Side-chain swaps in an antibody Fv against a DUF4177 protein

The target is a DUF4177 domain-containing protein from Streptomycetaceae.

Target sequence: MTWEQDHAVYRVYFWDTASNQSHEYQVSEADVDEVLDWTRREAESQGWTYTVYAQVSDEGRPGLVRLCGVMGDPFAA

Starting Fv, with VH and VL each numbered sequentially: VH: QVQLVQSGAEVKKPGSSVKVSCKASGGSFSDYLYSWVRQAPGQGLEYLGWIYPSLGIIKYNEKFKGRVTITADKSTSTAYMELSSLRSEDTAVYYCARDANPVYEPRNILLYWGQGTMVTVSS VL: DVVMTQSPLSLPVTLGQPASISCRSSQSLVNGLGNNNLYWFQQRPGQSPRRLIYKGSNRDSGVPDRFSGSGSGTDFTLKISRVEAEDVGVYYCMQDKHEPYTFGQGTKLEIK

Backbone model:
């Protein structure tokens, strides 16, 4: 490892299956525990499920690492 | 006491940009969600987007995505909205607003409003 | 975008009489917990908007009890039991269930 990023970039998806909607957010100025705390609280207040990813780059190619939550996109099926 | 104080009125030419500031007091700035709403003369209210400064989360109304940029400066407790490629139909009063509750409590939006900033776009 | 339709758009009222404003959304505003994501705002001439009602029916602190909100799902009503001169202005409903958040067209309340 030859570099360090103080705040990783996260992508948070909320799945509102009752309304057939998803909500996507990028989070860039927080530690993972702050991201998870916010995600859980927002989901509980709305009655949503969620998936949290860390964004990564492999030689300029963007990728996502799932950290927690529902696997897959509930609306893709 | 929550107070939102916005920057002064601006007159701009078409094609230019404007950046409106919103200085907040009366709470922990970064723990609240700040919204931007505009109102053309004699018209209704139109939502532009919001920012949650603590986590750097921003959401735009897609109608304005690409022209609107919402930012915040935690060190000065100030939110900003910048609108580029101005057109005459962008003439409006621009408001900032803060939610009633911090983001760790149930969502309760747009309770506190700034005084508004008139932006006039004319040749 | 969710369309918020207010009726009437112009509402002349005699002082002391009741007033009623309807707001209909093109999609349900109830969330997964049963809460209505509907707000009412008052804008007096020359002033910033002022929130009156949150979550469909809850009156904000400092809002007179002559204002009440009711309704659920797609149909909502703001009522003023006895209109006073200070109530002149434009009233907006607004939803925060569906992005982008949208306002109704406004209802202009005037004294006859």
């Amino acid at each position: 490892m030859t570099w360090e990023q103080d705040h990783a970039v996260y992508r948070v998806y909320f799945w509102d299956t009752a309304s057939n909607q998803s909500h996507e957010y990028q989070v860039s100025e927080a530690d993972v525990d702050e991201v998870l705390d916010w995600t859980r609280r927002e989901a509980e207040s709305q009655g949503w499920t969620y998936t949290v990813y860390a964004q990564v780059s492999d030689e300029g190619r963007p990728g996502l690492v799932r950290l927690c939550g529902v696997m897959g996109d509930p609306f893709a099926a | 006491q929550v107070q939102l104080v916005q920057s002064g009125a601006e007159v701009k030419k078409p094609g230019s940009s404007v950046k409106v500031s919103c200085k907040a007091s009366g709470g922990s700035f970064s723990d609240y969600l700040y919204s931007w709403v505009r109102q053309a003369p004699g018209q209704g209210l139109e939502y532009l987007g919001w920012i949650y400064p603590s986590l750097g989360i921003i959401k735009y109304n897609e109608k304005f995505k690409g022209r609107v940029t919402i930012t915040a400066d935690k060190s000065t407790s100030t939110a900003y909205m910048e609108l580029s490629s101005l057109r005459s139909e962008d003439t409006a009063v621009y408001y900032c607003a803060r939610d009633a509750n911090p983001v760790y409590e149930p969502r309760n939006i747009l309770l506190y409003w700034g005084q508004g900033t008139m932006v006039t776009v004319s040749s | 975008d969710v369309v918020m339709t207010q009726s009437p758009l112009s509402l002349p009222v005699t002082l002391g009489q009741p007033a009623s404003i309807s707001c209909r959304s093109s999609q349900s505003l109830v969330n997964g917990l049963g809460n209505n994501n509907l707000y009412w705002f008052q804008q007096r001439p020359g002033q910033s908007p002022r929130r009156l009602i949150y979550k469909g029916s809850n009156r904000d602190s400092g809002v007179p009890d002559r204002f009440s909100g009711s309704g659920s799902g797609t149909d909502f009503t703001l009522k003023i039991s006895r209109v006073e001169a200070e109530d002149v202005g434009v009233y907006y409903c607004m939803q925060d269930k569906h992005e982008p958040y949208t306002f109704g067209q406004g209802t202009k309340l005037e004294i006859k």

Every structure described here, and every gain, loss or lack of change in binding, is a computed estimate rather than a measurement.

The first variant combines VH Y52N/V103I with VL N31D. In the starting design, VH Y52 rests against target W38, VH V103 grazes target R41, and VL N31 hydrogen-bonds to target Q46. Predicted binding is reduced, so the starting design remains the current lead. The variant cannot be placed reliably on the target, and the loss cannot be assigned to any one swap.

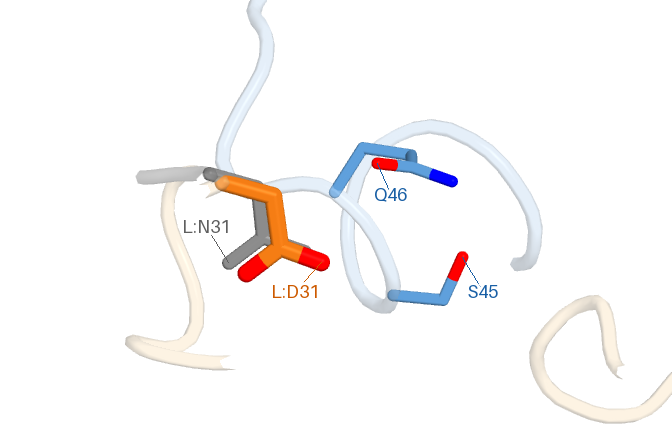
VL N31D is overlaid on the earlier design's pose near target S45 and Q46, with the old side chain gray, the new one orange and target residues blue. Throughout, dashed lines are the polar contacts of just the one model drawn; some don't hold up in repeat predictions, and the text doesn't count them.

VH I57L alters a CDR-H2 residue that sits against target Y25, V27 and W38. Predicted binding is unchanged, and isoleucine stays. Leucine keeps the contacts with target Y25 and W38 but loses V27, and framework residue VH K74 loses its salt bridge to target E29. Either aliphatic shape seems adequate for covering the aromatic rings.

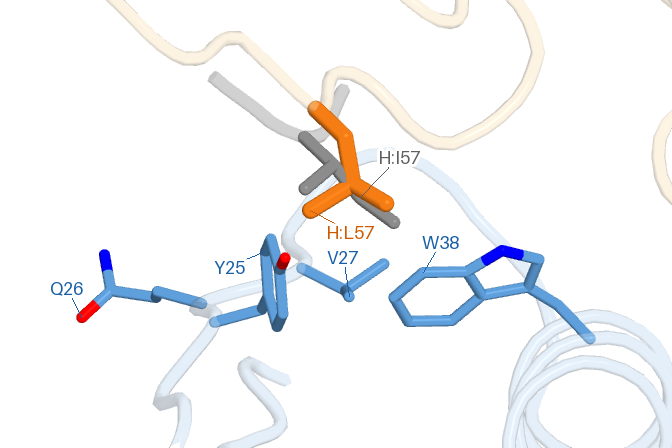
VH I57L is shown with target Y25, Q26, V27 and W38.

VL N31Q lengthens the CDR-L1 amide that hydrogen-bonds to target Q46. Predicted affinity falls sharply, and the swap is dropped. No dependable bound structure emerges to explain this. Since glutamine offers the same hydrogen-bonding group, its extra reach may be hard to accommodate here.

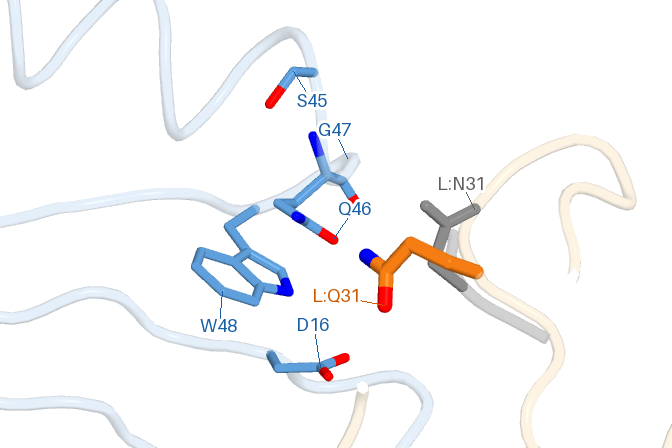
VL N31Q is overlaid on the earlier design's pose beside target D16, S45, Q46, G47 and W48.

In CDR-H3, VH Y104M replaces a tyrosine that lies against R41 on a target helix. Predicted affinity rises, and this variant becomes the current lead. Methionine contacts target D37, W38 and R41, while its backbone hydrogen-bonds to R41. A flexible, nonpolar chain may follow the helix surface better than a rigid ring. The gain comes despite lost hydrogen bonds from VH L55 to target E29 and from VL N31 to target Q46.

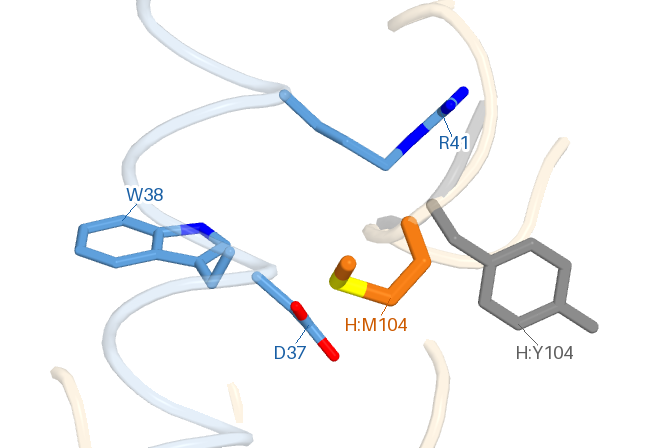
VH Y104M is shown with target D37, W38 and R41.

VL K97R changes a CDR-L3 lysine that forms a salt bridge with target D16 and a hydrogen bond with target S19. Predicted affinity holds level, so the swap is not adopted. Arginine preserves the bridge but not the bond to S19, suggesting that the two basic residues serve about equally well.

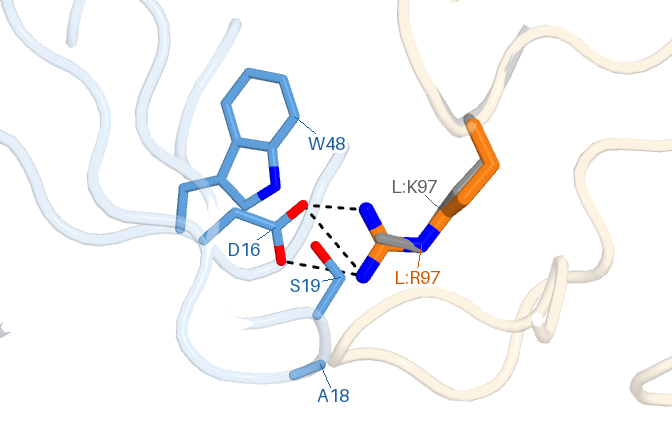
VL K97R is shown with target D16, A18, S19 and W48.

VH Y52I puts a branched aliphatic residue in place of the CDR-H2 ring touching target W38. The swap is predicted to strengthen binding and joins the current lead. Isoleucine still meets W38. VH L55 gains backbone hydrogen bonding with target S28 and E29 while leaving A30, and VH M104 trades its packing against target R41 for E34. The smaller side chain may let CDR-H2 settle more closely against the target backbone.

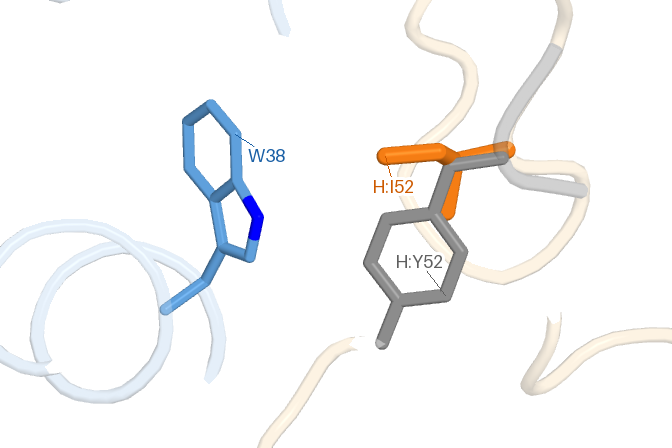
VH Y52I is shown with target W38.

Next comes VH L55H/M104I/E105W. VH L55 pairs with the backbone of target S28 and E29 and touches W38. VH M104 lies along target E34, D37 and W38 with a backbone bond to R41, which VH E105 only brushes. Predicted affinity decreases steeply, and the current lead stands. With no credible model of the complex, contacts cannot tell us which swap is responsible.

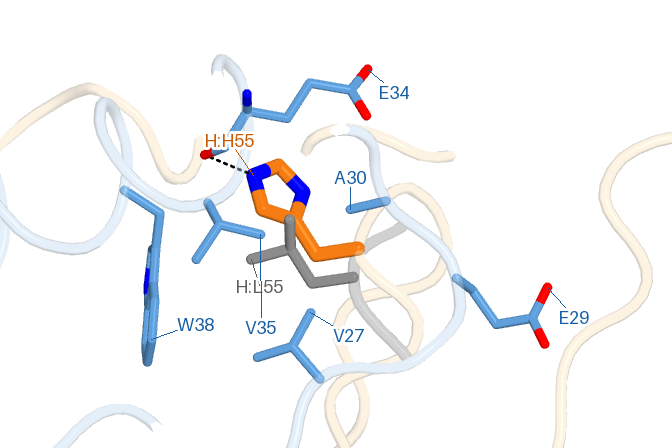
VH L55H is shown with target V27, E29, A30, E34, V35 and W38.

VH G56Y/M104E/R107Q changes the same methionine, a glycine that skims target Q26, S28 and E29, and an arginine salt-bridged to target E42. The variant is inferior by the score and is set aside. VH Y56 meets target E29, whose backbone bond to VH L55 disappears. VH E104 engages only target R41, and VH Q107 hardly reaches target E42, although VH P106 gains contact with target S45. Making CDR-H3 more negative beside an acidic helix is one plausible cost, but it is not tested separately.

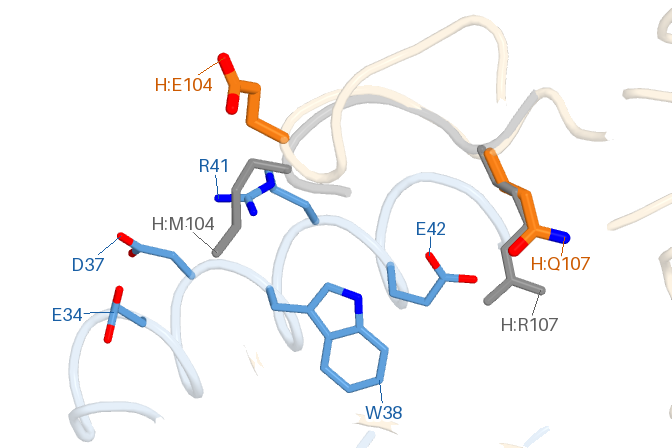
VH M104E/R107Q is shown with target E34, D37, W38, R41 and E42.

VH L55H is now tried alone, replacing the leucine beside target S28, E29 and W38. It is predicted to weaken binding, so leucine is retained. Histidine touches target A30, E34 and W38 and keeps the backbone bond to S28, which VH G56 now also bonds. However, the bond to target E29 goes, as does the contact between VH M104 and target E34. The polar ring probably fits less well here, despite having more neighbours.

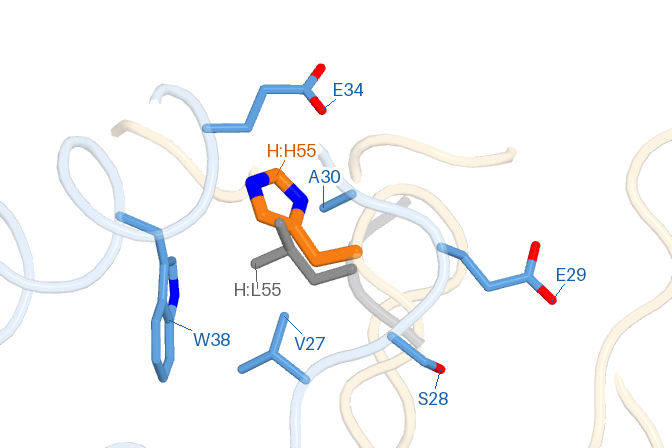
VH L55H is shown with target V27, S28, E29, A30, E34 and W38.

VL G32A adds a methyl group where the CDR-L1 backbone hydrogen-bonds to the backbone of target Q46. Predicted binding is essentially unchanged, and glycine stays. Alanine loses that bond but touches target G47, while VL L33 picks up target Q46. The added packing may offset the missing bond.

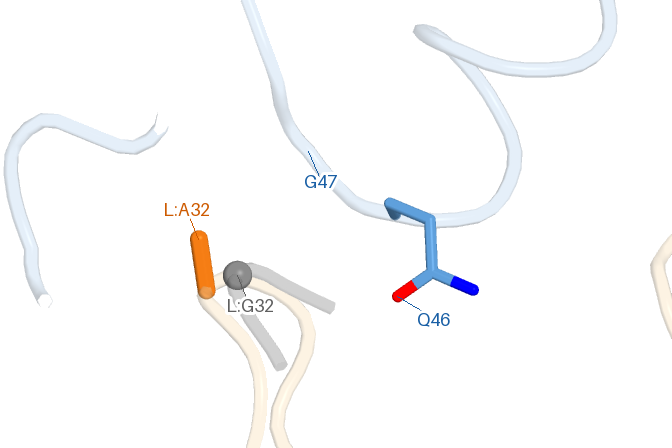
VL G32A is shown with target Q46 and G47.

VL L33K/K97R/H98T spans CDR-L1 and CDR-L3. VL L33 leans on target S45 and G47, VL K97 engages target D16 and S19, and VL H98 both touches and hydrogen-bonds to target Q21. Predicted binding is improved, and all three swaps enter the current lead. VL K33 runs along target E44, Q46 and G47 and forms a salt bridge with E44. VL R97 keeps the bridge to target D16 and VL T98 the bond to target Q21, while VL N31 loses a bond to the backbone of target S45. The new charge pair is an appealing explanation, especially as VL K97R alone was neutral earlier, but VL L33K is not isolated.

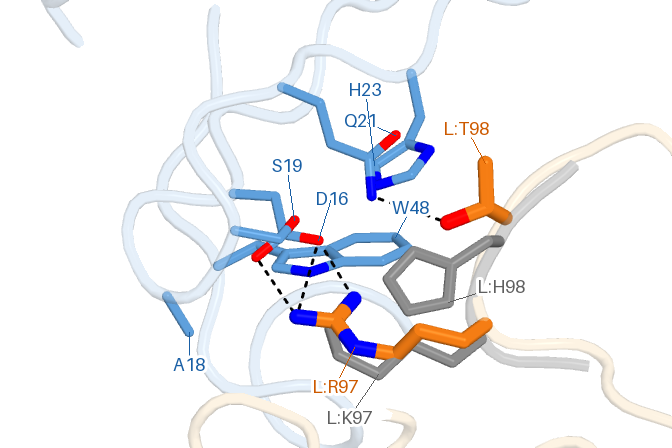
VL K97R/H98T is shown with target D16, A18, S19, Q21, H23 and W48.

VL R97S removes the positive charge paired with target D16. Predicted affinity stays about the same, and arginine is kept. Serine gives up the salt bridge, and its backbone hydrogen-bonds to target Q21. Either that bond compensates or the bridge adds little, as often happens when charges must shed water to pair.

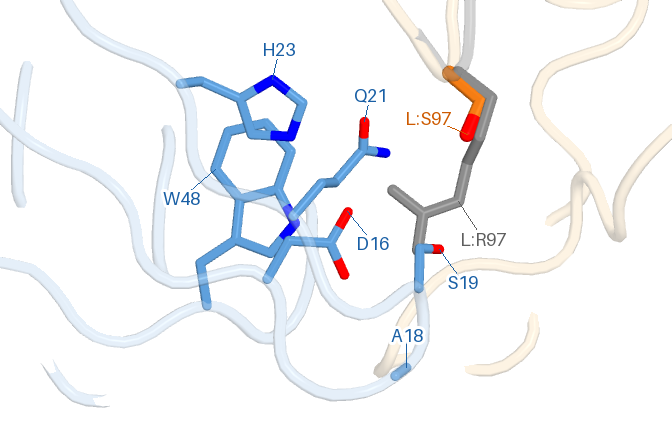
VL R97S is shown with target D16, A18, S19, Q21, H23 and W48.

Another variant joins VH G56H/I57N to VL T98Y. In the current lead, the VH G56 backbone bonds to target S28, VH I57 covers target Y25, V27 and W38, and VL T98 bonds to target Q21. Predicted binding is greatly reduced, and none of the swaps is kept. VH H56 touches target S28 and E29, and VL Y98 touches target S19 and Q21, each without the earlier hydrogen bond. VH N57 no longer reaches target W38. A polar amide on this hydrophobic patch is probably costly, though the other swaps may share the blame.

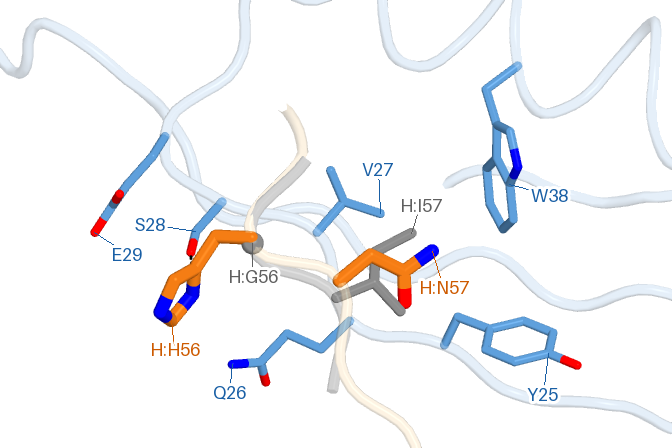
VH G56H/I57N is shown with target Y25, Q26, V27, S28, E29 and W38.

VH S54Y/I57W with VL T98V revisits the isoleucine on that patch and the threonine bonded to target Q21, along with a serine at the fringe of target E29 and A30. By the score it is far inferior, leaving the current lead in place. Its bound arrangement is too uncertain to read. Large rings could crowd CDR-H2, and valine lacks threonine's hydroxyl, but both explanations are conjecture.

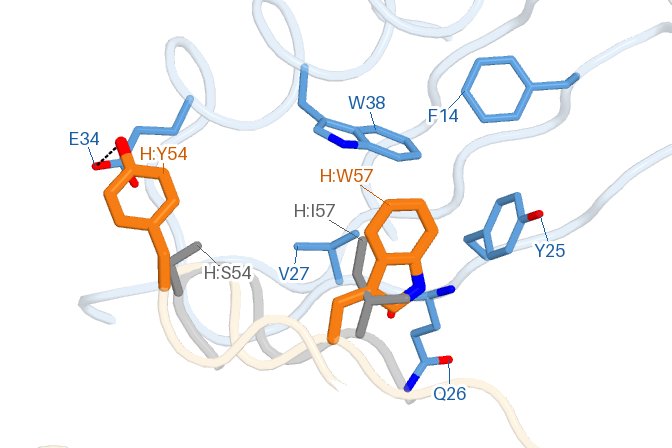
VH S54Y/I57W is shown with target F14, Y25, Q26, V27, E34 and W38.

VH W50S/M104T is paired with VL N37L. VH W50 rests on target Y25, VH M104 covers target E34, D37 and W38, and VL N37 just grazes target Q46. Predicted affinity scarcely moves, and the variant is not carried forward. VH S50 has no lasting contact, VH T104 shifts to target R41, and VL L37 remains peripheral. A salt bridge gained between VH R107 and target E42 may balance the lost packing.

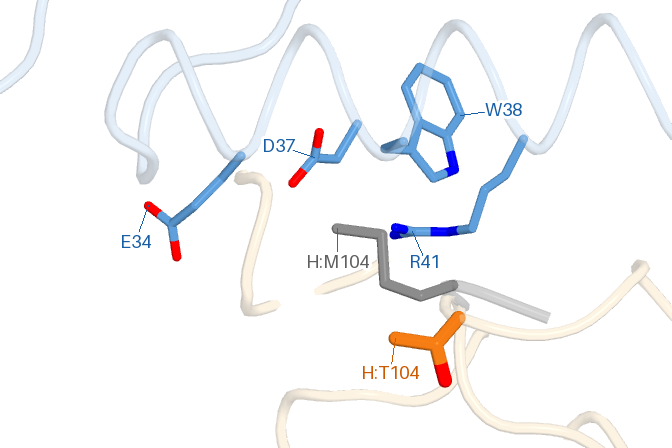
VH M104T is shown with target E34, D37, W38 and R41.

VL T98N exchanges the threonine bonded to target Q21 for another small polar residue. Predicted binding is unchanged, so threonine remains. Asparagine makes only glancing contact with target D16, S19, Q21 and H23, and VH R107 again pairs with target E42. The bond to target Q21 appears dispensable in this setting.

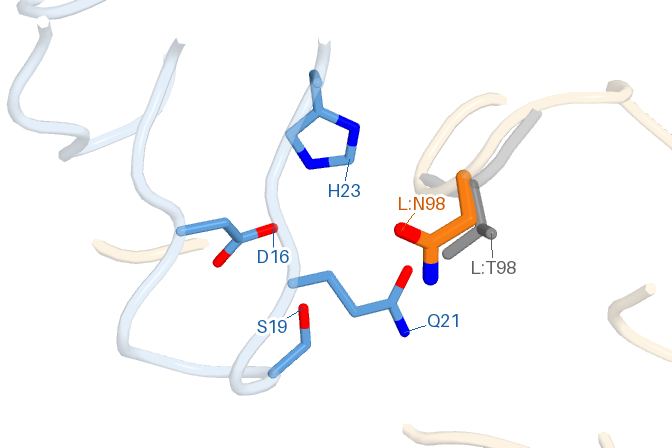
VL T98N is shown with target D16, S19, Q21 and H23.

VH P106W introduces a large aromatic group where a CDR-H3 proline meets target S45. The variant is about level with the current lead by the score and is passed over. Tryptophan merely brushes target R41 and S45, so its extra surface seems to go unused.

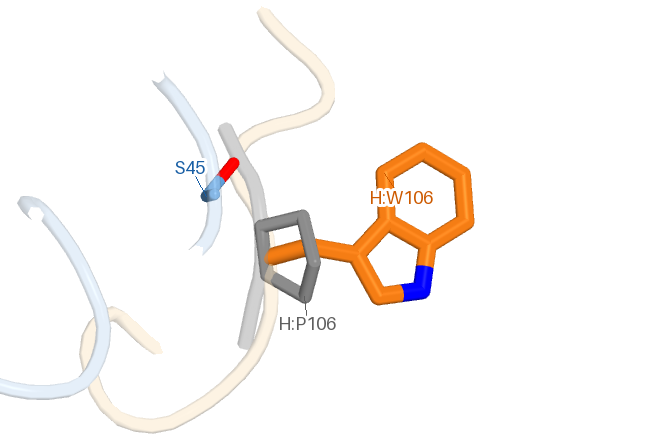
VH P106W is shown with target S45.

VH N101R adds a positive charge at a CDR-H3 position with no persistent target contact. The predicted effect on binding is neutral, and asparagine stays. Arginine also finds no steady partner, although the bridge from VH R107 to target E42 reappears. Extra charge apparently offers little without an acidic group in reach.

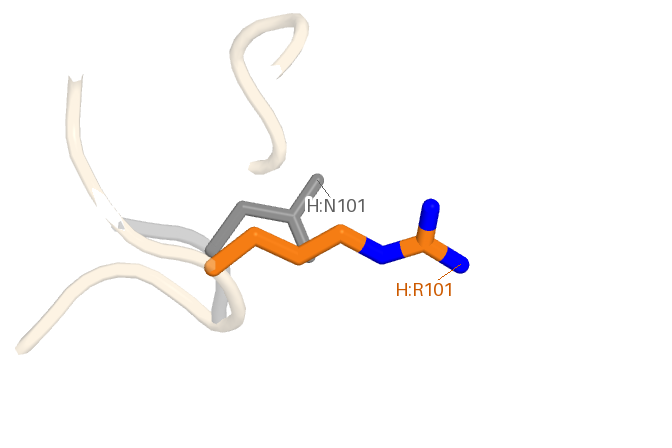
VH N101R is shown with no target residue near enough to draw.

The best design overall carries VH Y52I/Y104M and VL L33K/K97R/H98T. Its predicted binding is greatly improved over the start, and its interface is modelled with moderate confidence.

Final sequence: VH: QVQLVQSGAEVKKPGSSVKVSCKASGGSFSDYLYSWVRQAPGQGLEYLGWIIPSLGIIKYNEKFKGRVTITADKSTSTAYMELSSLRSEDTAVYYCARDANPVMEPRNILLYWGQGTMVTVSS VL: DVVMTQSPLSLPVTLGQPASISCRSSQSLVNGKGNNNLYWFQQRPGQSPRRLIYKGSNRDSGVPDRFSGSGSGTDFTLKISRVEAEDVGVYYCMQDRTEPYTFGQGTKLEIK

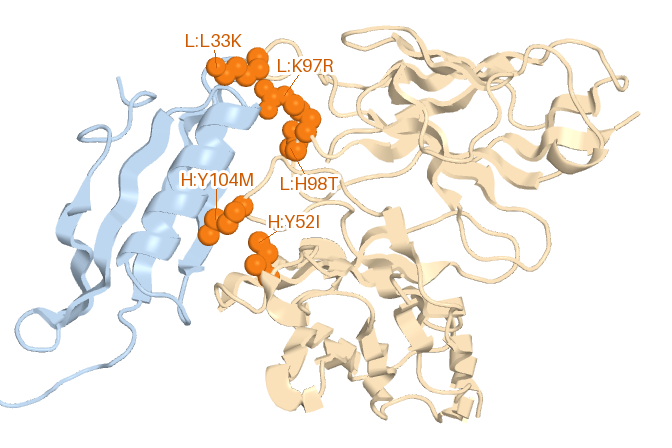
The whole final complex is shown with the target pale blue, the binder pale orange and side chains that differ from the start as orange spheres.

The predictions favor medium-sized nonpolar side chains around target W38: isoleucine at VH 52, leucine at VH 55, isoleucine or leucine at VH 57, and methionine at VH 104, where threonine is tolerated in one combination. Alongside them, the backbone of VH L55 and G56 bonds to the target loop at S28 and E29. VH W50, VH K59 and VL E99 surround target Y25, though the tryptophan appears replaceable and the other two are untested.

In VL, the predictions favor asparagine at 31 and a small residue at 32 beside target Q46. They also favor, as a set, VL K33 facing target E44, VL R97 facing target D16 and VL T98 facing target Q21, although the latter two positions accept small polar substitutes. The clearest swaps to avoid are VL N31Q and VH L55H. Bulky rings at VH 54, 56 or 57, a polar residue at VH 57 and an acid at VH 104 also warrant caution, although the predictions against them come only from combined swaps.